Substitutions in a minibinder against a LysR-type protein from Dialister

The target was an HTH lysR-type domain-containing protein from Dialister.

Target sequence: MKLNFTSLEYFRKAAKMEHLTKAAEALHIAQPALSRTIRGLEEELGVTLFEREGRNIHLTRDGHILLKHAENFLQEYDEMQQEFADSKNLQQMTVNLAIHSATKLIPSFLAEFRKDHPEAMMEIINPKMEAAPKHTDLTLYSSIHHVENEHTVTLFRENLVMVLPLSDRHARLPYINLADFADRNYIAPPKGFVLRDILETYCGKAGFSPKIVMESDNPDTIHEFVNAGLGIALVPQMTWYNAYSGLASLPVGDMDCHRYLNLSWKTEGKLSLSAVLLREYIIDHFWEYVREKANSEFPM

Starting binder sequence: DEIDRKLNALRELPGEMDSLEWMLIQRNGGSPDFSSEFLKSDRNREIYKSLQESEARYEAELPEYEALLAQ

A model of the two together, with the target as the first chain:
């Protein structure tokens, strides 16, 4: 097919410059190649597009018809190419982050990241609001065991602490033994949450199953219920530092209760530029951010 | 009040030190033996300094902590 976007561009250049040799020079092609392309257009369309006047050319009536349409075709082609370029730029700017743990700290931490990377388009995936995982780049989650593989790094490990009301007779102890708290009422996340599994695992190691009287995955809600005297909770020491403001926070002395906070990334496909930058930022800075927040609540 | 805040802060320092030490061990290939060469890295040295600061804070505050627990 002689009519195509290349031949239309050649035709337009010839039409605007009105000189075949000058148009070929501007297109960086040989004049005979330009002339053959125009002749092929004329043969396919059954029309004459130019008339010669010495070394110059001029559009015929049919030539003007084609030029009008050629400009529309070339404009539409350029607009399509721009839409693809915009789509590729958006994909490189977008990072999809799923947050299963430390959710309270993430907004302010990401605000710090955006000061350095204002171009990043961050989409936060709330696992509770999504029926199925889709297009997740990075996942922040916790585990009872250390995890290390090609697509996961453990950021840090943190101890768990028992939180009690200040009115509790145990509130001034240096530590507690988890086994001594077997008969207490516990406030914990619902079944299916990692912190619930961790609580039950450590209580099982201490010889009991905890009596869960209230379920919540929200640190502020757990704080309110503990403060009201409705139960006690075993919570992460550093990432949940605000869950025990105004309460007693007691280390566990009869075992090493801890969790690992992990960052994983997708196993298939390539991370976008923004996803790579955010991944490295989390690896390099998230622990110190958590430490600074926890320490600001308990100054010397 | 102020006493309860101090008790919480001191009770939590061992856990922070555990976290910092764990991080250094992972960065050192699982070894707790931090050589002078390992500590030439800016990031390793900064984490190690943070561990030392937490240890110093704990030791400085420990006599008051023990007194508070005795009463």
């Amino acid at each position: 097919m002689k009519l195509n976007f290349t031949s239309l561009e050649y035709f337009r250049k010839a039409a605007k410059m009105e000189h075949l040799t000058k148009a070929a020079e501007a297109l960086h092609i040989a004049q005979p190649a330009l002339s053959r392309t125009i002749r092929g257009l004329e043969e396919e369309l059954g029309v004459t597009l130019f008339e010669r006047e010495g070394r110059n050319i001029h559009l015929t009536r049919d030539g003007h018809i084609l030029l009008k349409h050629a400009e529309n075709f070339l404009q539409e082609y350029d607009e399509m190419q721009q839409e693809f370029a915009d789509s590729k730029n958006l994909q490189q700017m977008t990072v999809n982050l799923a947050i299963h743990s430390a959710t309270k700290l993430i907004p302010s931490f990401l605000a710090e990241f955006r000061k350095d990377h204002p171009e990043a388009m961050m989409e936060i995936i709330n696992p509770k609001m999504e029926a199925a995982p889709k297009h997740t780049d990075l996942t922040l989650y916790s585990s009872i065991h250390h995890v290390e593989n090609e697509h996961t790094v453990t950021l840090f490990r943190e101890n768990l602490v028992m939180v009690l009301p200040l009115s509790d007779r145990h509130a001034r102890l240096p530590y507690i033994n988890l086994a001594d708290f077997a008969d207490r009422n516990y406030i914990a996340p619902p079944k299916g949450f990692v912190l619930r599994d961790i609580l039950e695992t450590y209580c099982g190691k201490a010889g009991f199953s905890p009596k869960i009287v209230m379920e919540s995955d929200n640190p502020d809600t757990i704080h309110e219920f503990v403060n009201a005297g409705l139960g006690i909770a075993l919570v992460p020491q550093m990432t949940w530092y605000n869950a025990y403001s105004g309460l007693a926070s007691l280390p566990v002395g009869d075992m090493d209760c801890h969790r690992y906070l992990n960052l994983s990334w997708k196993t298939e496909g390539k991370l976008s530029l923004s996803a790579v930058l955010l991944r490295e930022y989390i690896i390099d800075h998230f622990w110190e951010y958590v430490r600074e927040k926890a320490n600001s609540e308990f100054p010397m | 009040d102020e006493i309860d805040r101090k008790l919480n802060a001191l009770r939590e320092l061992p856990g922070e030190m555990d976290s910092l030490e764990w991080m250094l061990i992972q960065r050192n290939g699982g070894s707790p033996d931090f050589s002078s060469e390992f500590l030439k890295s800016d990031r390793n040295r900064e984490i190690y300094k943070s561990l030392q600061e937490s240890e110093a804070r704990y030791e400085a505050e420990l006599p008051e902590y023990e007194a508070l627990l005795a009463q």

All structures were computed, and each change in binding reflects a prediction about the modelled interface rather than a measurement.

The first mutant, E61I, replaced a glutamate in the binder's third helix that lay against the target's Met300. It had essentially no effect on predicted binding. Ile61 made no lasting contact, which suggested that this position contributed little. The starting sequence remained the working design.

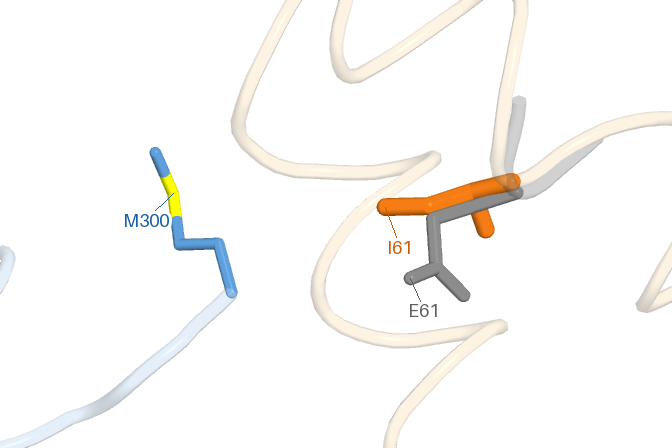
E61I beside target Met300, with the old side chain in gray, the new one in orange and the target in blue. These views use one predicted model apiece and draw its polar contacts as dashes; the text goes by what most predictions agree on, which may be fewer bonds.

In the binder's first helix, L7K changed a leucine that rested on the target's Arg172. Modelled affinity fell sharply, and the binder could no longer be placed with confidence. A positive charge beside an arginine was probably a poor exchange for nonpolar contact, and the leucine stayed.

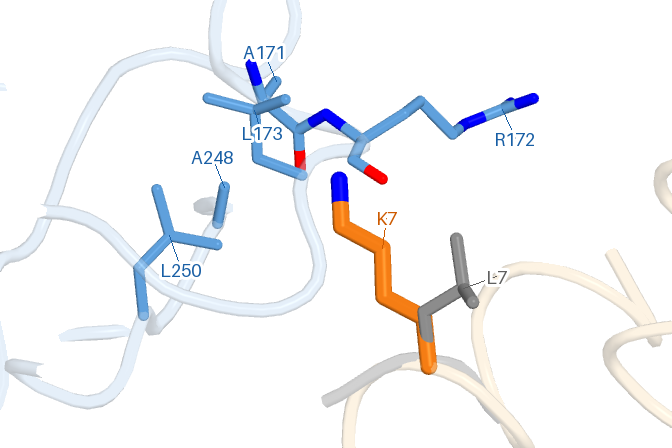
L7K overlaid on the working design's pose, near target Arg172, Leu173 and Leu250.

The next mutant combined D1S, L20D and E61T. Binder Asp1, in a loop, had no regular partner, while Leu20 in the first helix touched target Trp287 and Glu61 touched target Met300. Set against the working design, the mutant was far inferior in predicted binding and gave no reliable bound arrangement. Burying a carboxylate against tryptophan was a plausible cause, although the substitutions were not tested separately.

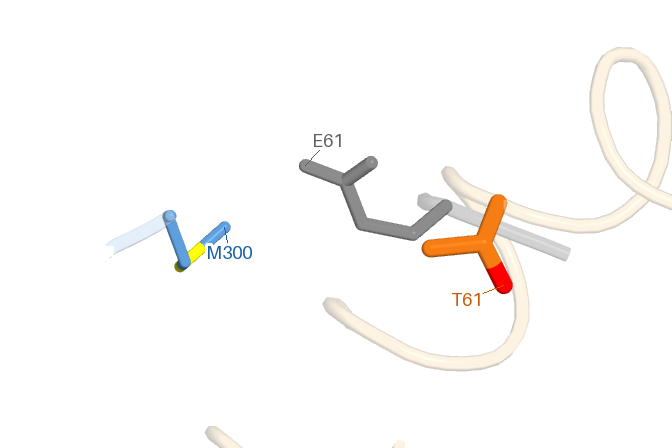
E61T overlaid on the working design's pose, beside target Met300.

N8V, R11V and W22G altered the first helix together. Binder Asn8 had hydrogen-bonded to the target backbone at Leu247 and Ser249, and Arg11 to that at Ala171, Leu173 and Ser249. Binder Trp22 had nestled among the target's His146, Thr154, Phe156, Arg157 and Tyr260. The combination greatly weakened computed binding, leaving no credible complex. Valine side chains cannot form hydrogen bonds and glycine cannot fill a tryptophan's space, so any of these losses might have been responsible.

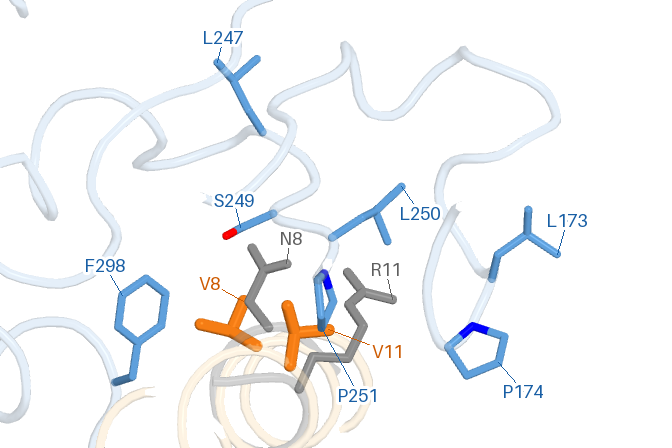
R11V and N8V superimposed on the working design's pose, with target Leu173, Pro174, Leu247 and Ser249.

Another mutant carried R5Y, M23R and S50A. In the binder's first helix, Arg5 had grazed target residues Glu297 to Pro299, and Met23 had lain against target Phe156 and Trp287. Ser50, in its third helix, had just reached target Arg291. The set lowered predicted affinity steeply, and the binder's position became uncertain. A charge forced into an aromatic patch seemed the likeliest explanation, but this mutant could not establish it.

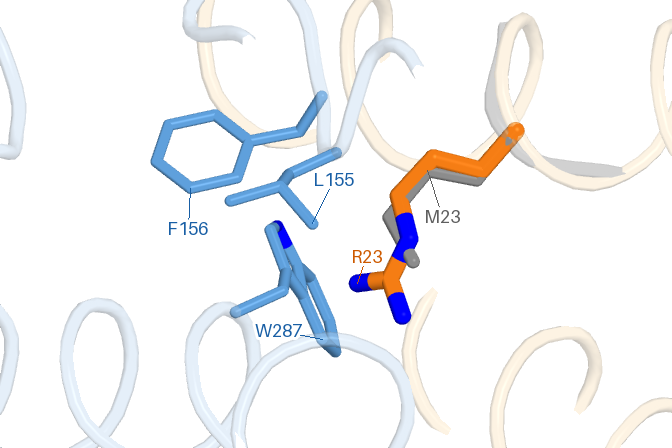
M23R laid onto the working design's pose, near target Leu155, Phe156 and Trp287.

L20F enlarged the binder leucine that met the target's Trp287. Compared with the working design, its expected binding was much poorer, with no dependable placement. Since phenylalanine is also hydrophobic, the difficulty probably lay in the size or shape of its rigid ring.

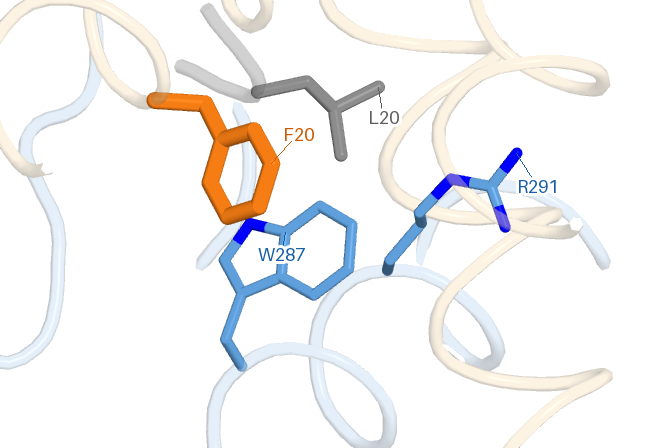
L20F laid onto the working design's pose, beside target Trp287 and Arg291.

N8S shortened the binder asparagine that bonded to the target backbone at Leu247 and Ser249 and also touched Ala248 and Phe298. The substitution left predicted binding about the same. Ser8 lost those hydrogen bonds and only brushed target Phe298, while binder Leu7 gained contact with target Pro174. The bonds therefore appeared dispensable, but with no advantage to serine, Asn8 was retained.

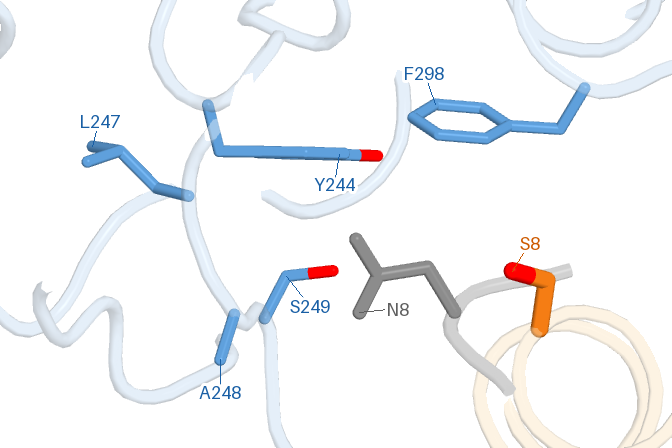
N8S with target Leu247, Ala248, Ser249 and Phe298.

R11M, E12L and W22L were made together. They replaced the binder's backbone-bonding Arg11, its broadly packed Trp22, and Glu12, which hydrogen-bonded to target Tyr244 and Ser249. Computed affinity dropped a long way, and no convincing complex emerged. Nonpolar replacements at positions 11 and 12 could not preserve the side-chain hydrogen bonds, and leucine offered less surface than tryptophan, but the share due to each was unresolved.

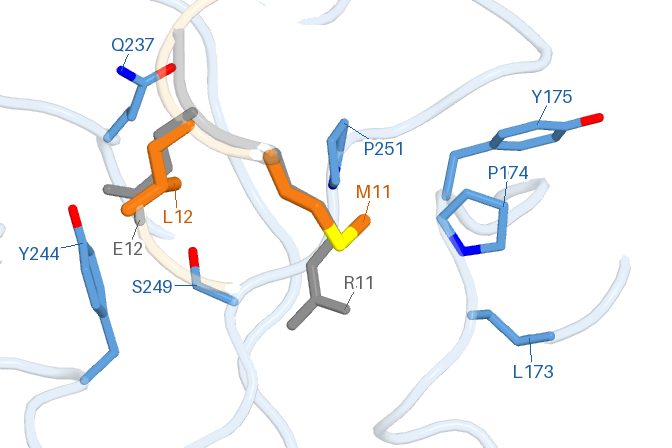
R11M and E12L overlaid on the working design's pose, with target Leu173, Gln237, Tyr244 and Ser249.

E12L was also combined with L20V and R57H. Besides its hydrogen bonds, binder Glu12 had contacted target Gln237, Tyr244 and Phe298. Leu20 had touched target Trp287, and Arg57, in the third helix, target Met300. Next to the working design, this mutant was predicted to bind far less well and had no well-defined position. Lost hydrogen bonds or valine's shorter reach could each have contributed.

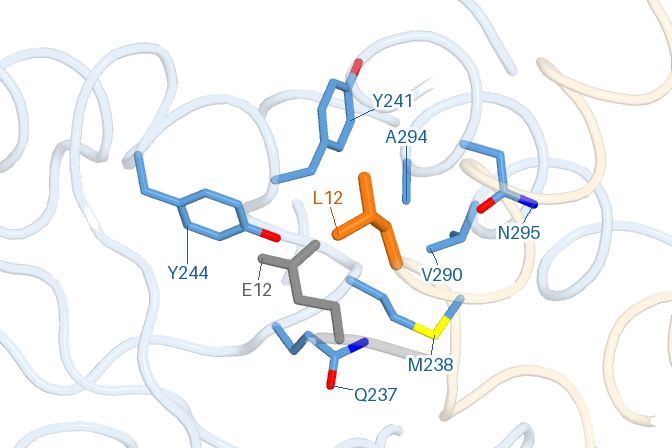
E12L superimposed on the working design's pose, near target Gln237, Met238 and Tyr244.

S19K replaced a serine in the binder's first helix that hydrogen-bonded to the backbone of target Arg157. It severely weakened predicted binding, leaving the complex in doubt. A long, charged lysine probably could neither fit the serine's space nor reproduce its bond.

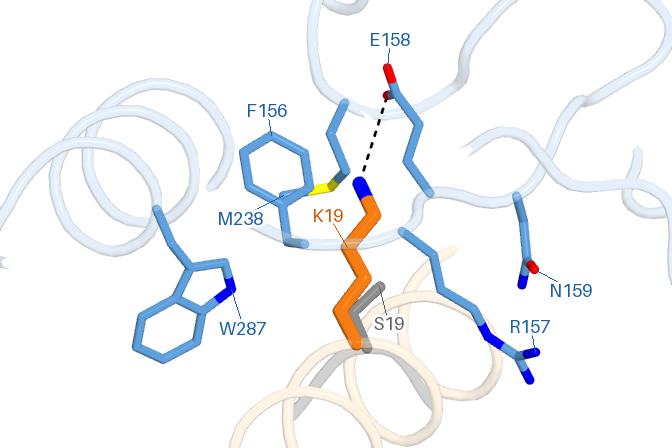
S19K with target Phe156, Arg157, Asn159 and Met238.

L7F put an aromatic ring in place of the binder leucine lying on target Arg172. It raised predicted affinity. Phe7 kept that contact and also reached target Leu250, while binder Glu12 and Leu13 gained contact with target Met300 and a few other contacts lapsed. Together with L7K, this suggested a site suited to a large, uncharged side chain able to lie along an arginine. The L7F mutant became the working design.

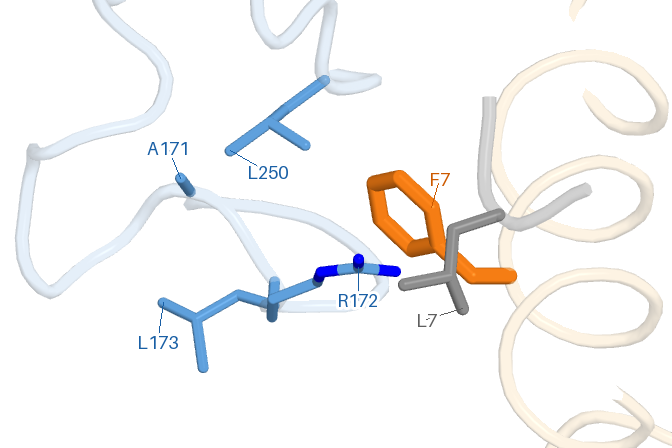
L7F with target Ala171, Arg172, Leu173 and Leu250.

M23R alone removed the binder methionine that met target Phe156 and Trp287. Against the new working design, its modelled binding was far inferior, with no trustworthy placement. Arginine here was thus sufficient for a large loss, presumably because the aromatic patch could not accommodate a buried charge.

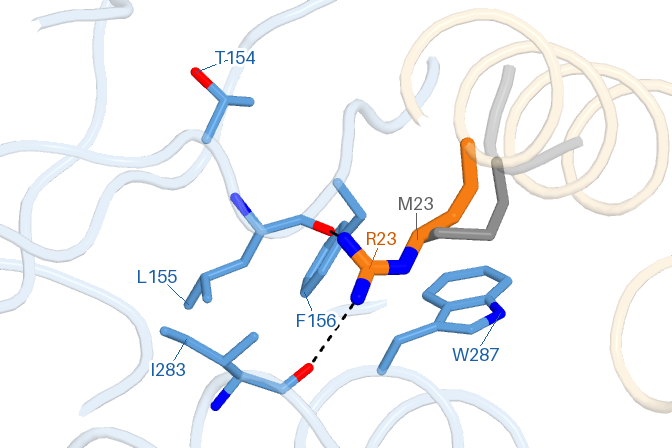
M23R with target Phe156, Ile283 and Trp287.

A9M, in the binder's first helix, came with E46R and S50A in its third. None of the old residues had consistently touched the target. Together the substitutions greatly improved predicted binding. Met9 lay against target Phe298 and Pro299. Arg46 formed salt bridges with target Asp284 and Glu288 and leaned on Trp287, while Ala50 touched target Trp287 and Arg291 and hydrogen-bonded to the latter through its backbone. Complementary charge and added nonpolar contact probably helped, though no single substitution could be credited. All three entered the working design.

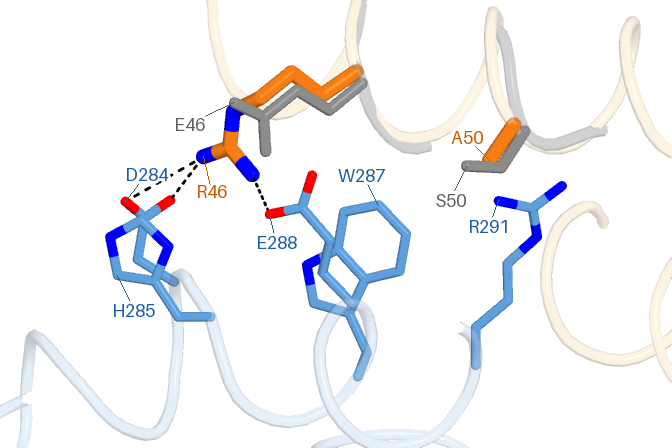
E46R and S50A, with the earlier binder laid onto the new pose, near target Asp284, Trp287, Glu288 and Arg291.

E16K, L20V and L69F were then combined. Binder Glu16, in the first helix, had formed a salt bridge with target Arg291, Leu20 had touched target Trp287 and Arg291, and Leu69, in the third helix, had rested on target Pro174. Expected affinity fell steeply, and the bound arrangement was unresolved. Reversing the charge beside Arg291 was a likely cause, although either leucine substitution might also have mattered.

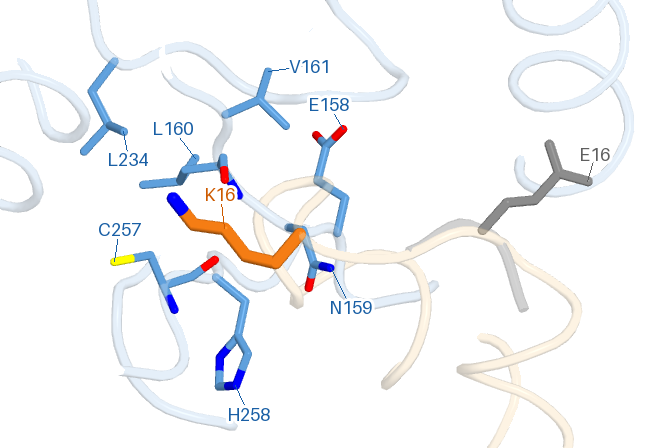
E16K overlaid on the working design's pose, with target Glu158, Asn159 and Leu160.

S19L exchanged the binder serine bonded to the backbone of target Arg157 for leucine. Its computed binding was much poorer than the working design's, and no reliable complex was obtained. As lysine had fared similarly, the position appeared to need a small hydrogen-bonding side chain.

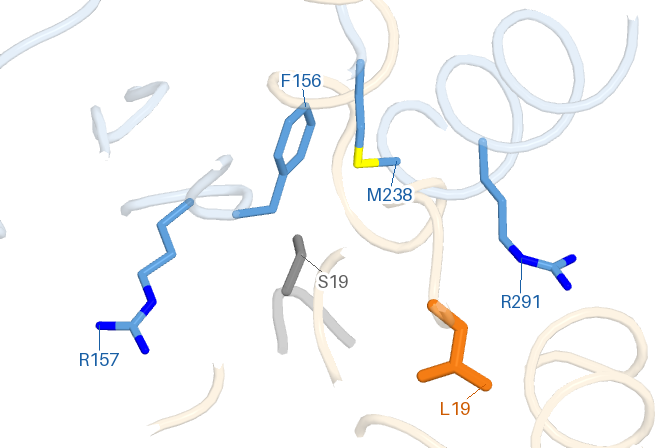
S19L superimposed on the working design's pose, near target Phe156, Arg157 and Met238.

The best design carried L7F, A9M, E46R and S50A. Its interface was modelled with confidence, and it was predicted to bind far better than the starting binder.

Final binder sequence: DEIDRKFNMLRELPGEMDSLEWMLIQRNGGSPDFSSEFLKSDRNRRIYKALQESEARYEAELPEYEALLAQ

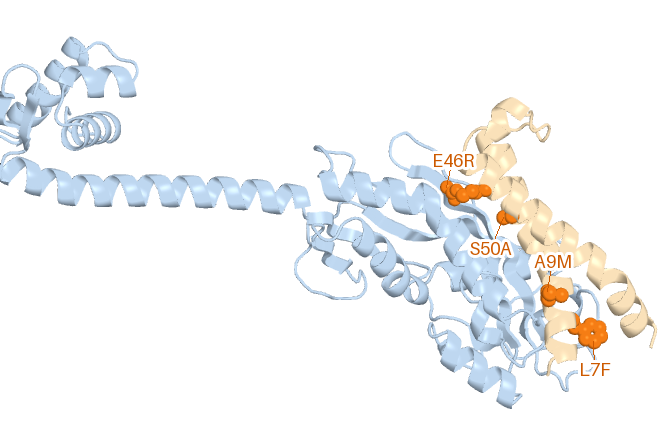
The final complex, with the target in pale blue, the binder in pale orange and the substituted side chains as orange spheres.

The predictions favored a binder whose first helix carried most of the interface. Its nonpolar contacts came from an aromatic ring at position 7 against target Arg172, leucine at 20 and methionine at 23 against target Trp287, and tryptophan at 22 near target Phe156 and Tyr260. Its polar contacts came from Arg11 and a small Ser19 bonded to the target backbone, Glu12 bonded to target Tyr244 and Ser249, and Glu16 paired with target Arg291, although positions 11, 12, 16 and 22 were changed only in combinations. Also favored, as a group, were methionine at 9 near target Phe298, arginine at 46 facing target Asp284 and Glu288, and alanine at 50 beside target Trp287. Binder positions 8 and 61 each tolerated a substitution. The predictions argued against positive charge at 7 or 23, a larger side chain at 19, and an aromatic ring at 20.